Scientist: The target is an alphaproteobacterial protein containing a transcriptional coactivator p15 (PC4) C-terminal domain: MATNTKKSKKSKNQPVEKMRNGSIVATIWKNESEKGAFFSVTFARTYKDADGDYHDVNSFSGTQLLQLAKLANEADTRVRKLRQDERATDDDEDDQEEAA

The starting design is a 63-residue minibinder: SIYFALRIIAQILKNMSLKELKKVLKEAKKDLKGADKDDYETIIMYKYIIIIVEIEIKAKSAQ

The two are predicted to dock like this:
């Protein structure tokens, strides 16, 4: 039987931008819901094997962690600008997704 | 902001083994020692990374 789970069936989750630092990729997603748009970021480190295929990995060297930190900081700045641009085109609604 | 960056790093560290965390700690300390002393952002980021790696190592070692 159906549950009372309220999943955002009207949500559209689409990648709007990718940013890179070395082998690390940040993907910015725009999620549209009935409460408005919000943005999220996912990070992946990839390598290319001998056959040319890319693989995601979850191990990081100290240098790659710095690359990730710098990329994450840049992505956060980009997301803040995207949120600001959404407010400029929407009404006076606050799209505040505070980091916990 | 640096808060966002550190939160992402902390999430990654939780998925790493104790062996990997100790290796990363050694690498981060080496990189900090060799960093350009005028590159304040890099130095600060490494210092914070080292702190959260040490916290995670302690957490994994305690259980």
């Amino acid at each position: 039987m159906a549950t009372n789970t309220k999943k955002s069936k009207k949500s559209k989750n689409q990648p709007v931008e990718k940013m890179r630092n070395g082998s690390i990729v940040a993907t910015i997603w725009k999620n549209e819901s009935e409460k408005g748009a919000f943005f999220s970021v996912t990070f992946a480190r990839t390598y290319k094997d001998a056959d040319g295929d890319y693989h995601d990995v979850n191990s990081f060297s100290g240098t790659q962690l710095l690359q990730l930190a710098k990329l994450a900081n840049e992505a956060d700045t980009r997301v803040r600008k995207l949120r600001q641009d959404e407010r400029a085109t929407d009404d006076d609604e606050d799209d505040q997704e505070e980091a916990a | 902001s640096i808060y966002f960056a550190l939160r992402i790093i902390a999430q990654i560290l939780k998925n790493m083994s104790l062996k990997e965390l100790k290796k990363v700690l050694k690498e981060a300390k080496k990189d900090l020692k060799g960093a350009d002393k005028d590159d304040y952002e890099t130095i600060i980021m490494y210092k914070y990374i080292i702190i959260i790696v040490e916290i995670e190592i302690k957490a994994k070692s305690a259980q």

Where do they meet?

Colleague: Mostly along a helical stretch of the target from G62 to D76, with strand residue F43 and loop residue F60 nearby. All three binder helices contribute. Every structure and outcome here is computed, not measured.

Scientist: Take the first step. How does the binder substitution M45->Y alter the interaction?

Colleague: It is predicted to diminish it greatly. M45, in helix 3, lies against the target's A69, K70 and N73, while the variant has no reliable placement. A rigid ring may not fit where flexible methionine does.

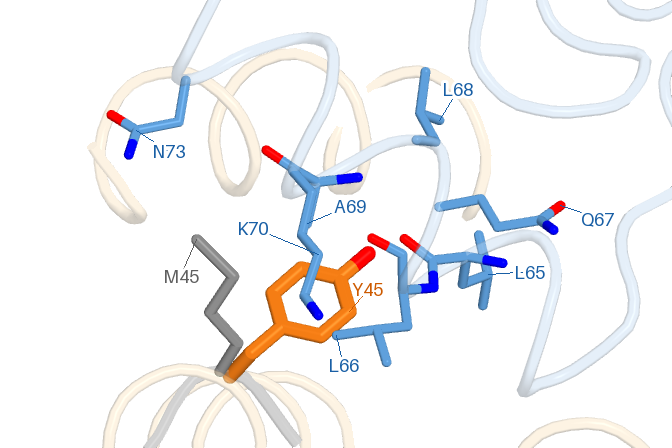
M45->Y overlaid on the earlier pose near target A69, K70 and N73, with the old side chain gray, the new orange and target residues blue. Throughout, dashed lines are the polar contacts of just the one model drawn; the text counts only contacts that most of the models share.

Scientist: Does I49->R do anything to binding?

Colleague: Yes, it weakens predicted binding sharply. I49, also in helix 3, rests on the target's L66. With arginine the docking becomes uncertain, plausibly because a charge suits that greasy surface poorly.

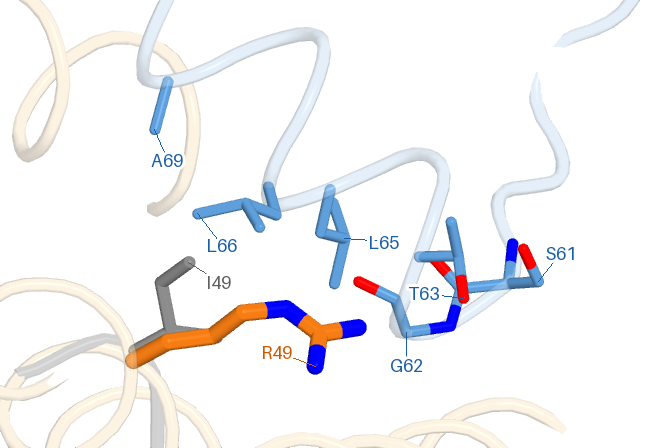
I49->R overlaid on the earlier pose near target L65 and L66.

Scientist: With R7->K and E20->D, would the binder lose grip?

Colleague: No, its expected grip stays about the same. Neither original residue, in helices 1 and 2 respectively, holds a lasting contact. Both charges are preserved, and K7 only grazes the target's terminal A100.

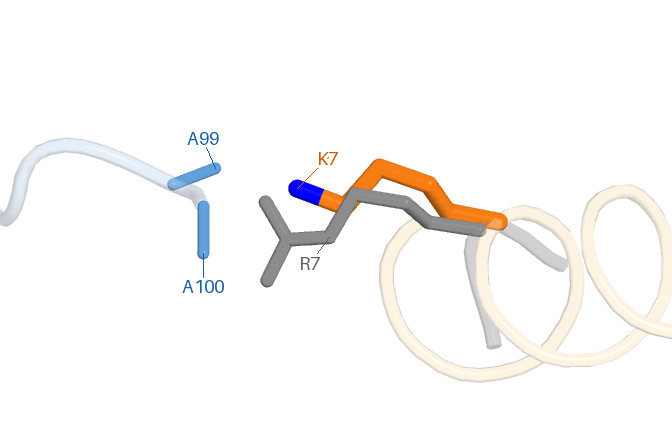
R7->K with target A99 and A100.

Scientist: Does the I8->V variant bind more tightly than the running best?

Colleague: Yes, more tightly in the prediction, so it becomes the running best. Both side chains reach from helix 1 to the target's F43 and L68, so the contacts don't explain the gain. Valine, one carbon smaller, may fit more easily.

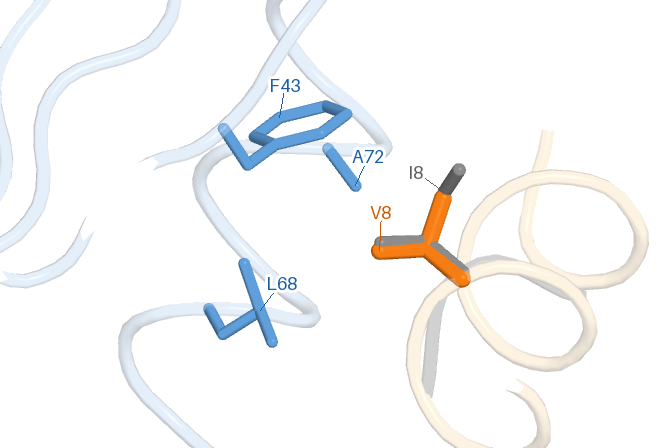
I8->V with target F43, L68 and A72.

Scientist: What is the effect of I2->N with V24->H?

Colleague: Unfavourable: modelled binding suffers. N2 hydrogen-bonds to the target's N73, which I2 only brushed. In helix 2, H24 keeps valine's contact with target S61, adds L65 and bonds to the backbone of F60. But the binder's S1 loses hydrogen bonds to N73 and D76, and its D31 loses one to T63. Those losses may outweigh the gains.

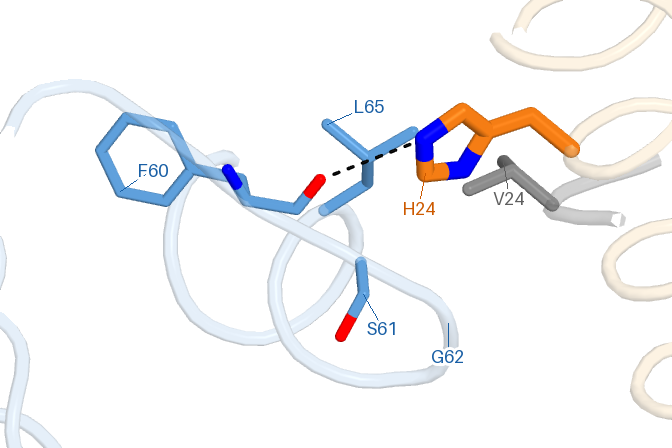
V24->H with target F60, S61, G62 and L65.

Scientist: Can S1->H out-bind the running best?

Colleague: No, it is predicted to fall short. At the binder's tip, S1 hydrogen-bonds through its backbone to the target's N73 and D76, and through its side chain to D76. Histidine leans on target R80 but keeps only the backbone bond to D76. Helix 2 also loses its bonds to target G62 and T63.

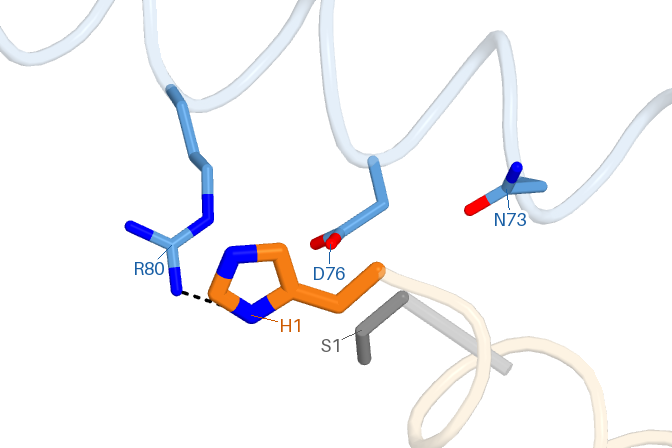
S1->H with target N73, D76 and R80.

Scientist: How does N15->S alter the interaction?

Colleague: The computed interaction is essentially unaltered. Neither polar side chain at this helix 1 position engages the target consistently.

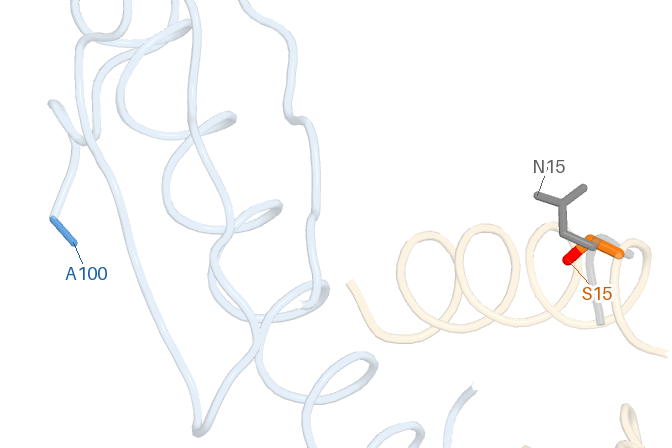
N15->S with target A100.

Scientist: Do L13->E and E27->W together do anything to binding?

Colleague: Yes, they weaken predicted binding severely. L13, in helix 1, skims the target's L65, while E27, in helix 2, touches S61 and bonds to the backbone of G62. The variant finds no dependable pose. Either a charge beside leucine or tryptophan's bulk could be responsible.

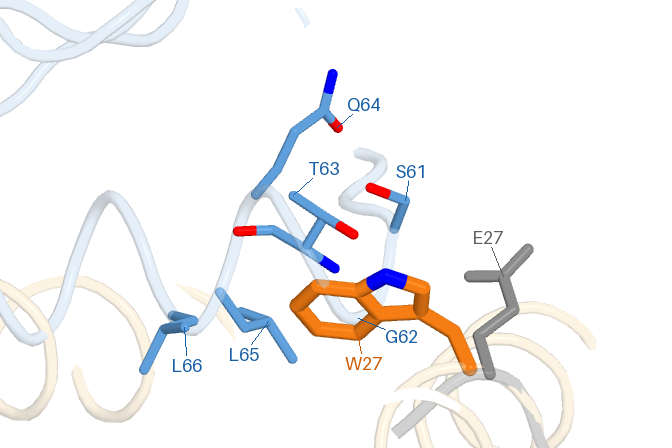
E27->W overlaid on the earlier pose near target S61, G62 and T63.

Scientist: Would S1->A loosen the grip?

Colleague: Yes, the expected grip loosens. Alanine has no hydroxyl, and the backbone bonds disappear too, leaving faint contact with the target's N73, D76 and R80. As histidine also fares worse, serine's hydroxyl probably helps anchor this end.

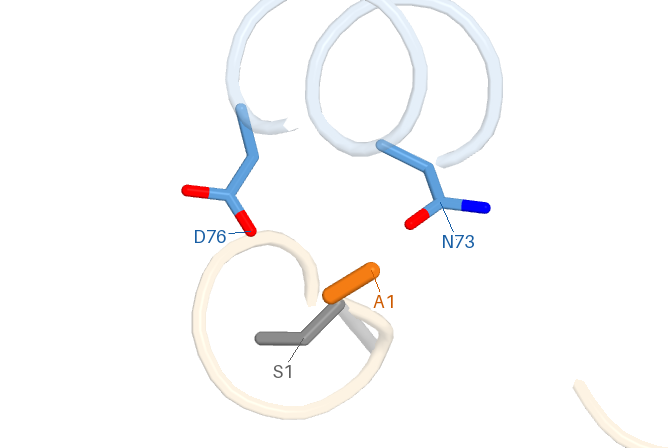
S1->A with target N73 and D76.

Scientist: Does F4->Y with E27->D bind more tightly than the running best?

Colleague: No, about as tightly in the model. In helix 1, tyrosine keeps phenylalanine's contacts with the target's F43, A72 and D76. The shorter D27 gives up the bond to target G62, suggesting that bond is dispensable here.

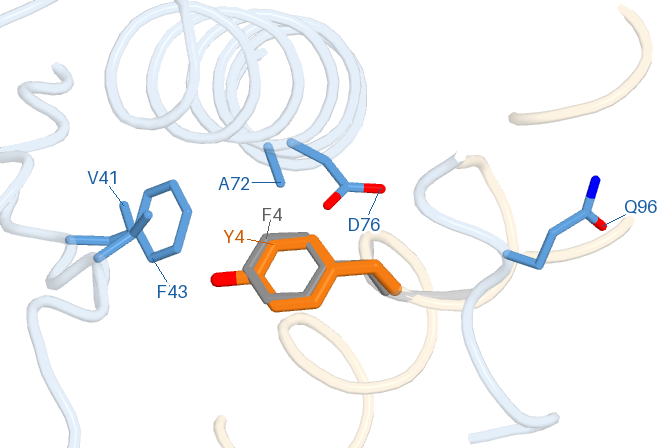
F4->Y with target V41, F43, A72 and D76.

Scientist: Characterise the effect of V8->W.

Colleague: Very unfavourable for predicted binding. Valine nestles against the target's F43 and L68, whereas the tryptophan variant cannot be placed with confidence. With valine also beating isoleucine, space here looks limited.

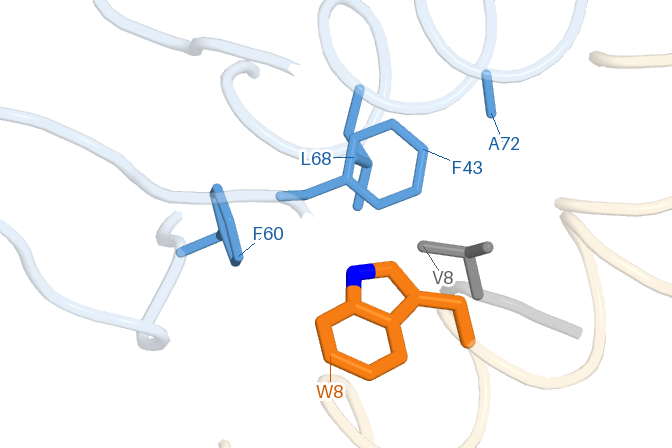
V8->W overlaid on the earlier pose near target F43, F60, L68 and A72.

Scientist: Can Q11->N out-bind the running best?

Colleague: No, the prediction is roughly a tie. This shortens a helix 1 amide that has no persistent target contact before or after.

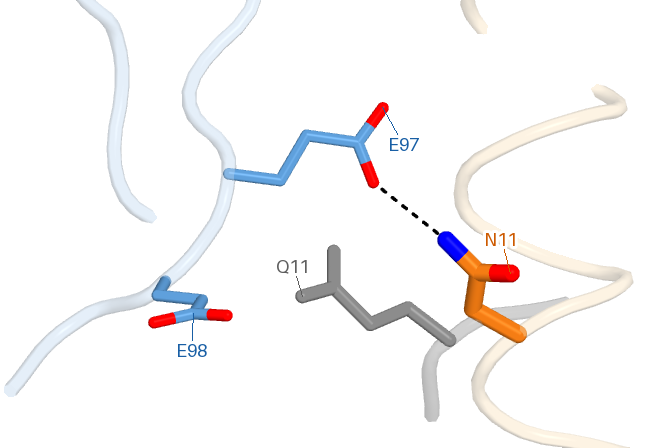
Q11->N with target E97 and E98.

Scientist: How do I12->A and A28->N alter the interaction?

Colleague: They enhance the modelled interaction, and both carry forward. In helix 1, I12 presses against the target's F60, while alanine only brushes F60 and L68. In helix 2, N28 turns slight contact with target G62 into a hydrogen bond to its backbone, although the binder's D31 loses its bond to T63. Reduced bulk, the new bond or both could help.

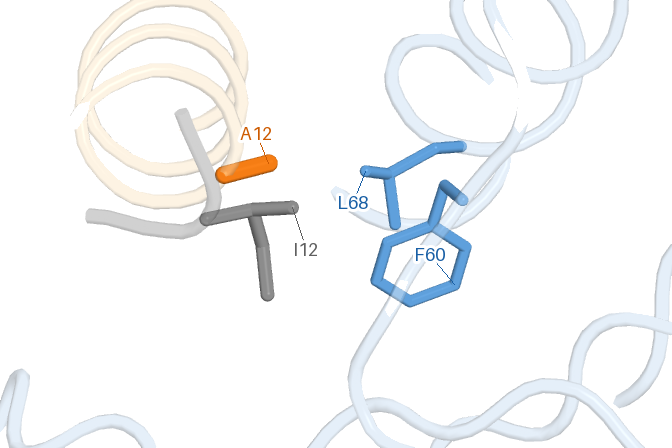
I12->A with target F60 and L68.

Scientist: Does S1->H with Y46->V do anything to binding?

Colleague: Yes, it weakens predicted binding greatly. Histidine again keeps just the backbone bond to the target's D76, and the binder's I2 loses a backbone bond to N73. V46, in helix 3, still meets target L66, with less surface to offer than tyrosine. That may add to the damage, but Y46->V is never tried alone.

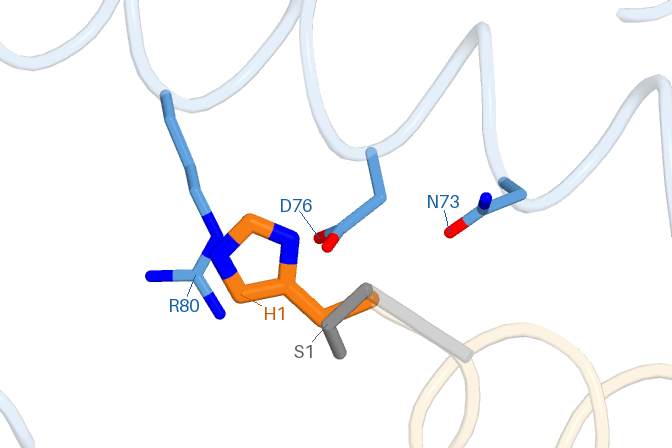
S1->H with target N73, D76 and R80.

Scientist: Would S1->V with F4->M lose grip?

Colleague: Yes, the expected grip loosens a great deal. V1 makes none of serine's hydrogen bonds, and M4 touches the target's D76 but no longer F43 or A72. The polar anchor and the aromatic packing go together, so their shares can't be separated.

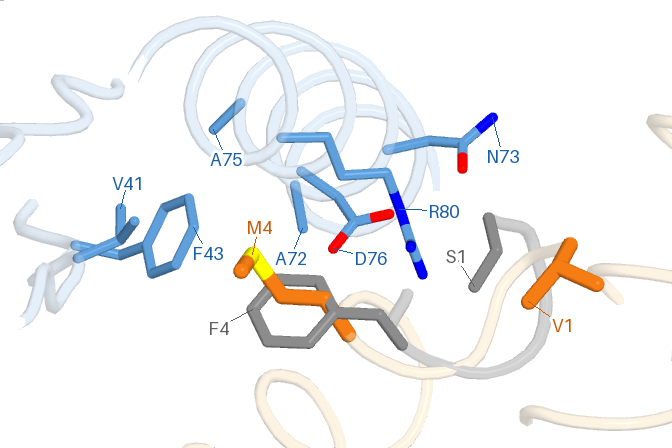
S1->V and F4->M with target F43, A72, N73 and D76.

Scientist: Does V24->A bind more tightly than the running best?

Colleague: Yes, it is predicted to, and it is kept. V24 sits against the target's G62, while alanine only skims G62 and L65. The binder's E27 loses its bond to G62, but its L13 now rests against L65. Less bulk may let the helices settle better.

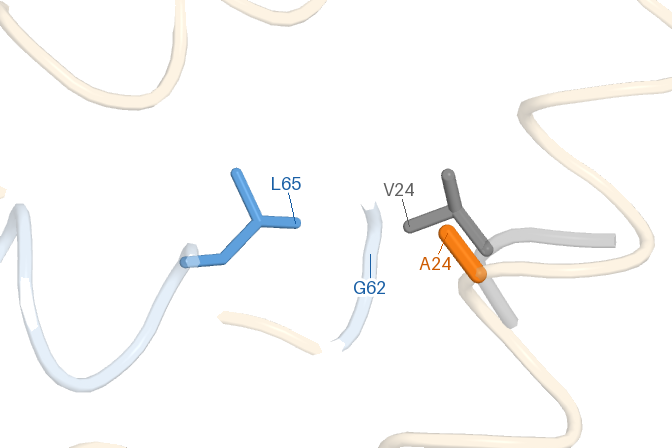
V24->A with target G62 and L65.

Scientist: Which design is best overall?

Colleague: The one combining I8->V, I12->A, V24->A and A28->N. Its predicted interface is confident and far better than the starting design's: SIYFALRVIAQALKNMSLKELKKALKENKKDLKGADKDDYETIIMYKYIIIIVEIEIKAKSAQ

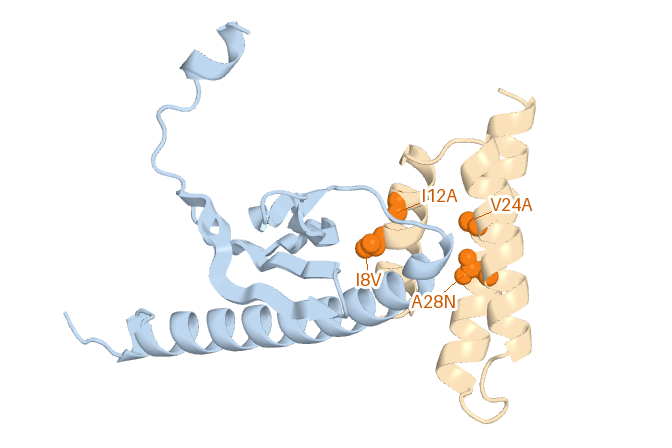
The final complex, with the target pale blue, the binder pale orange and side chains that differ from the start as orange spheres.

Scientist: So what does this target want from a binder?

Colleague: The predictions favour closely fitted hydrophobic side chains between polar anchors. In helix 1, that means an aromatic at position 4 against the target's F43 and A72, a compact valine at 8 against F43 and L68, and I9 and L13 against L65. In helix 3, M45, Y46 and I49 cover the target's L66, while T42 bonds to K70.

One anchor is the binder's S1, bonding to target N73 and D76. The other is its N28, bonding to the backbone of G62, though that arrives together with alanine at 12. Alanine is favoured at 24, while conservative changes at 7, 11, 15 and 20 matter little. The predictions argue against replacing S1, putting large rings at 8 or 45, or placing arginine at 49.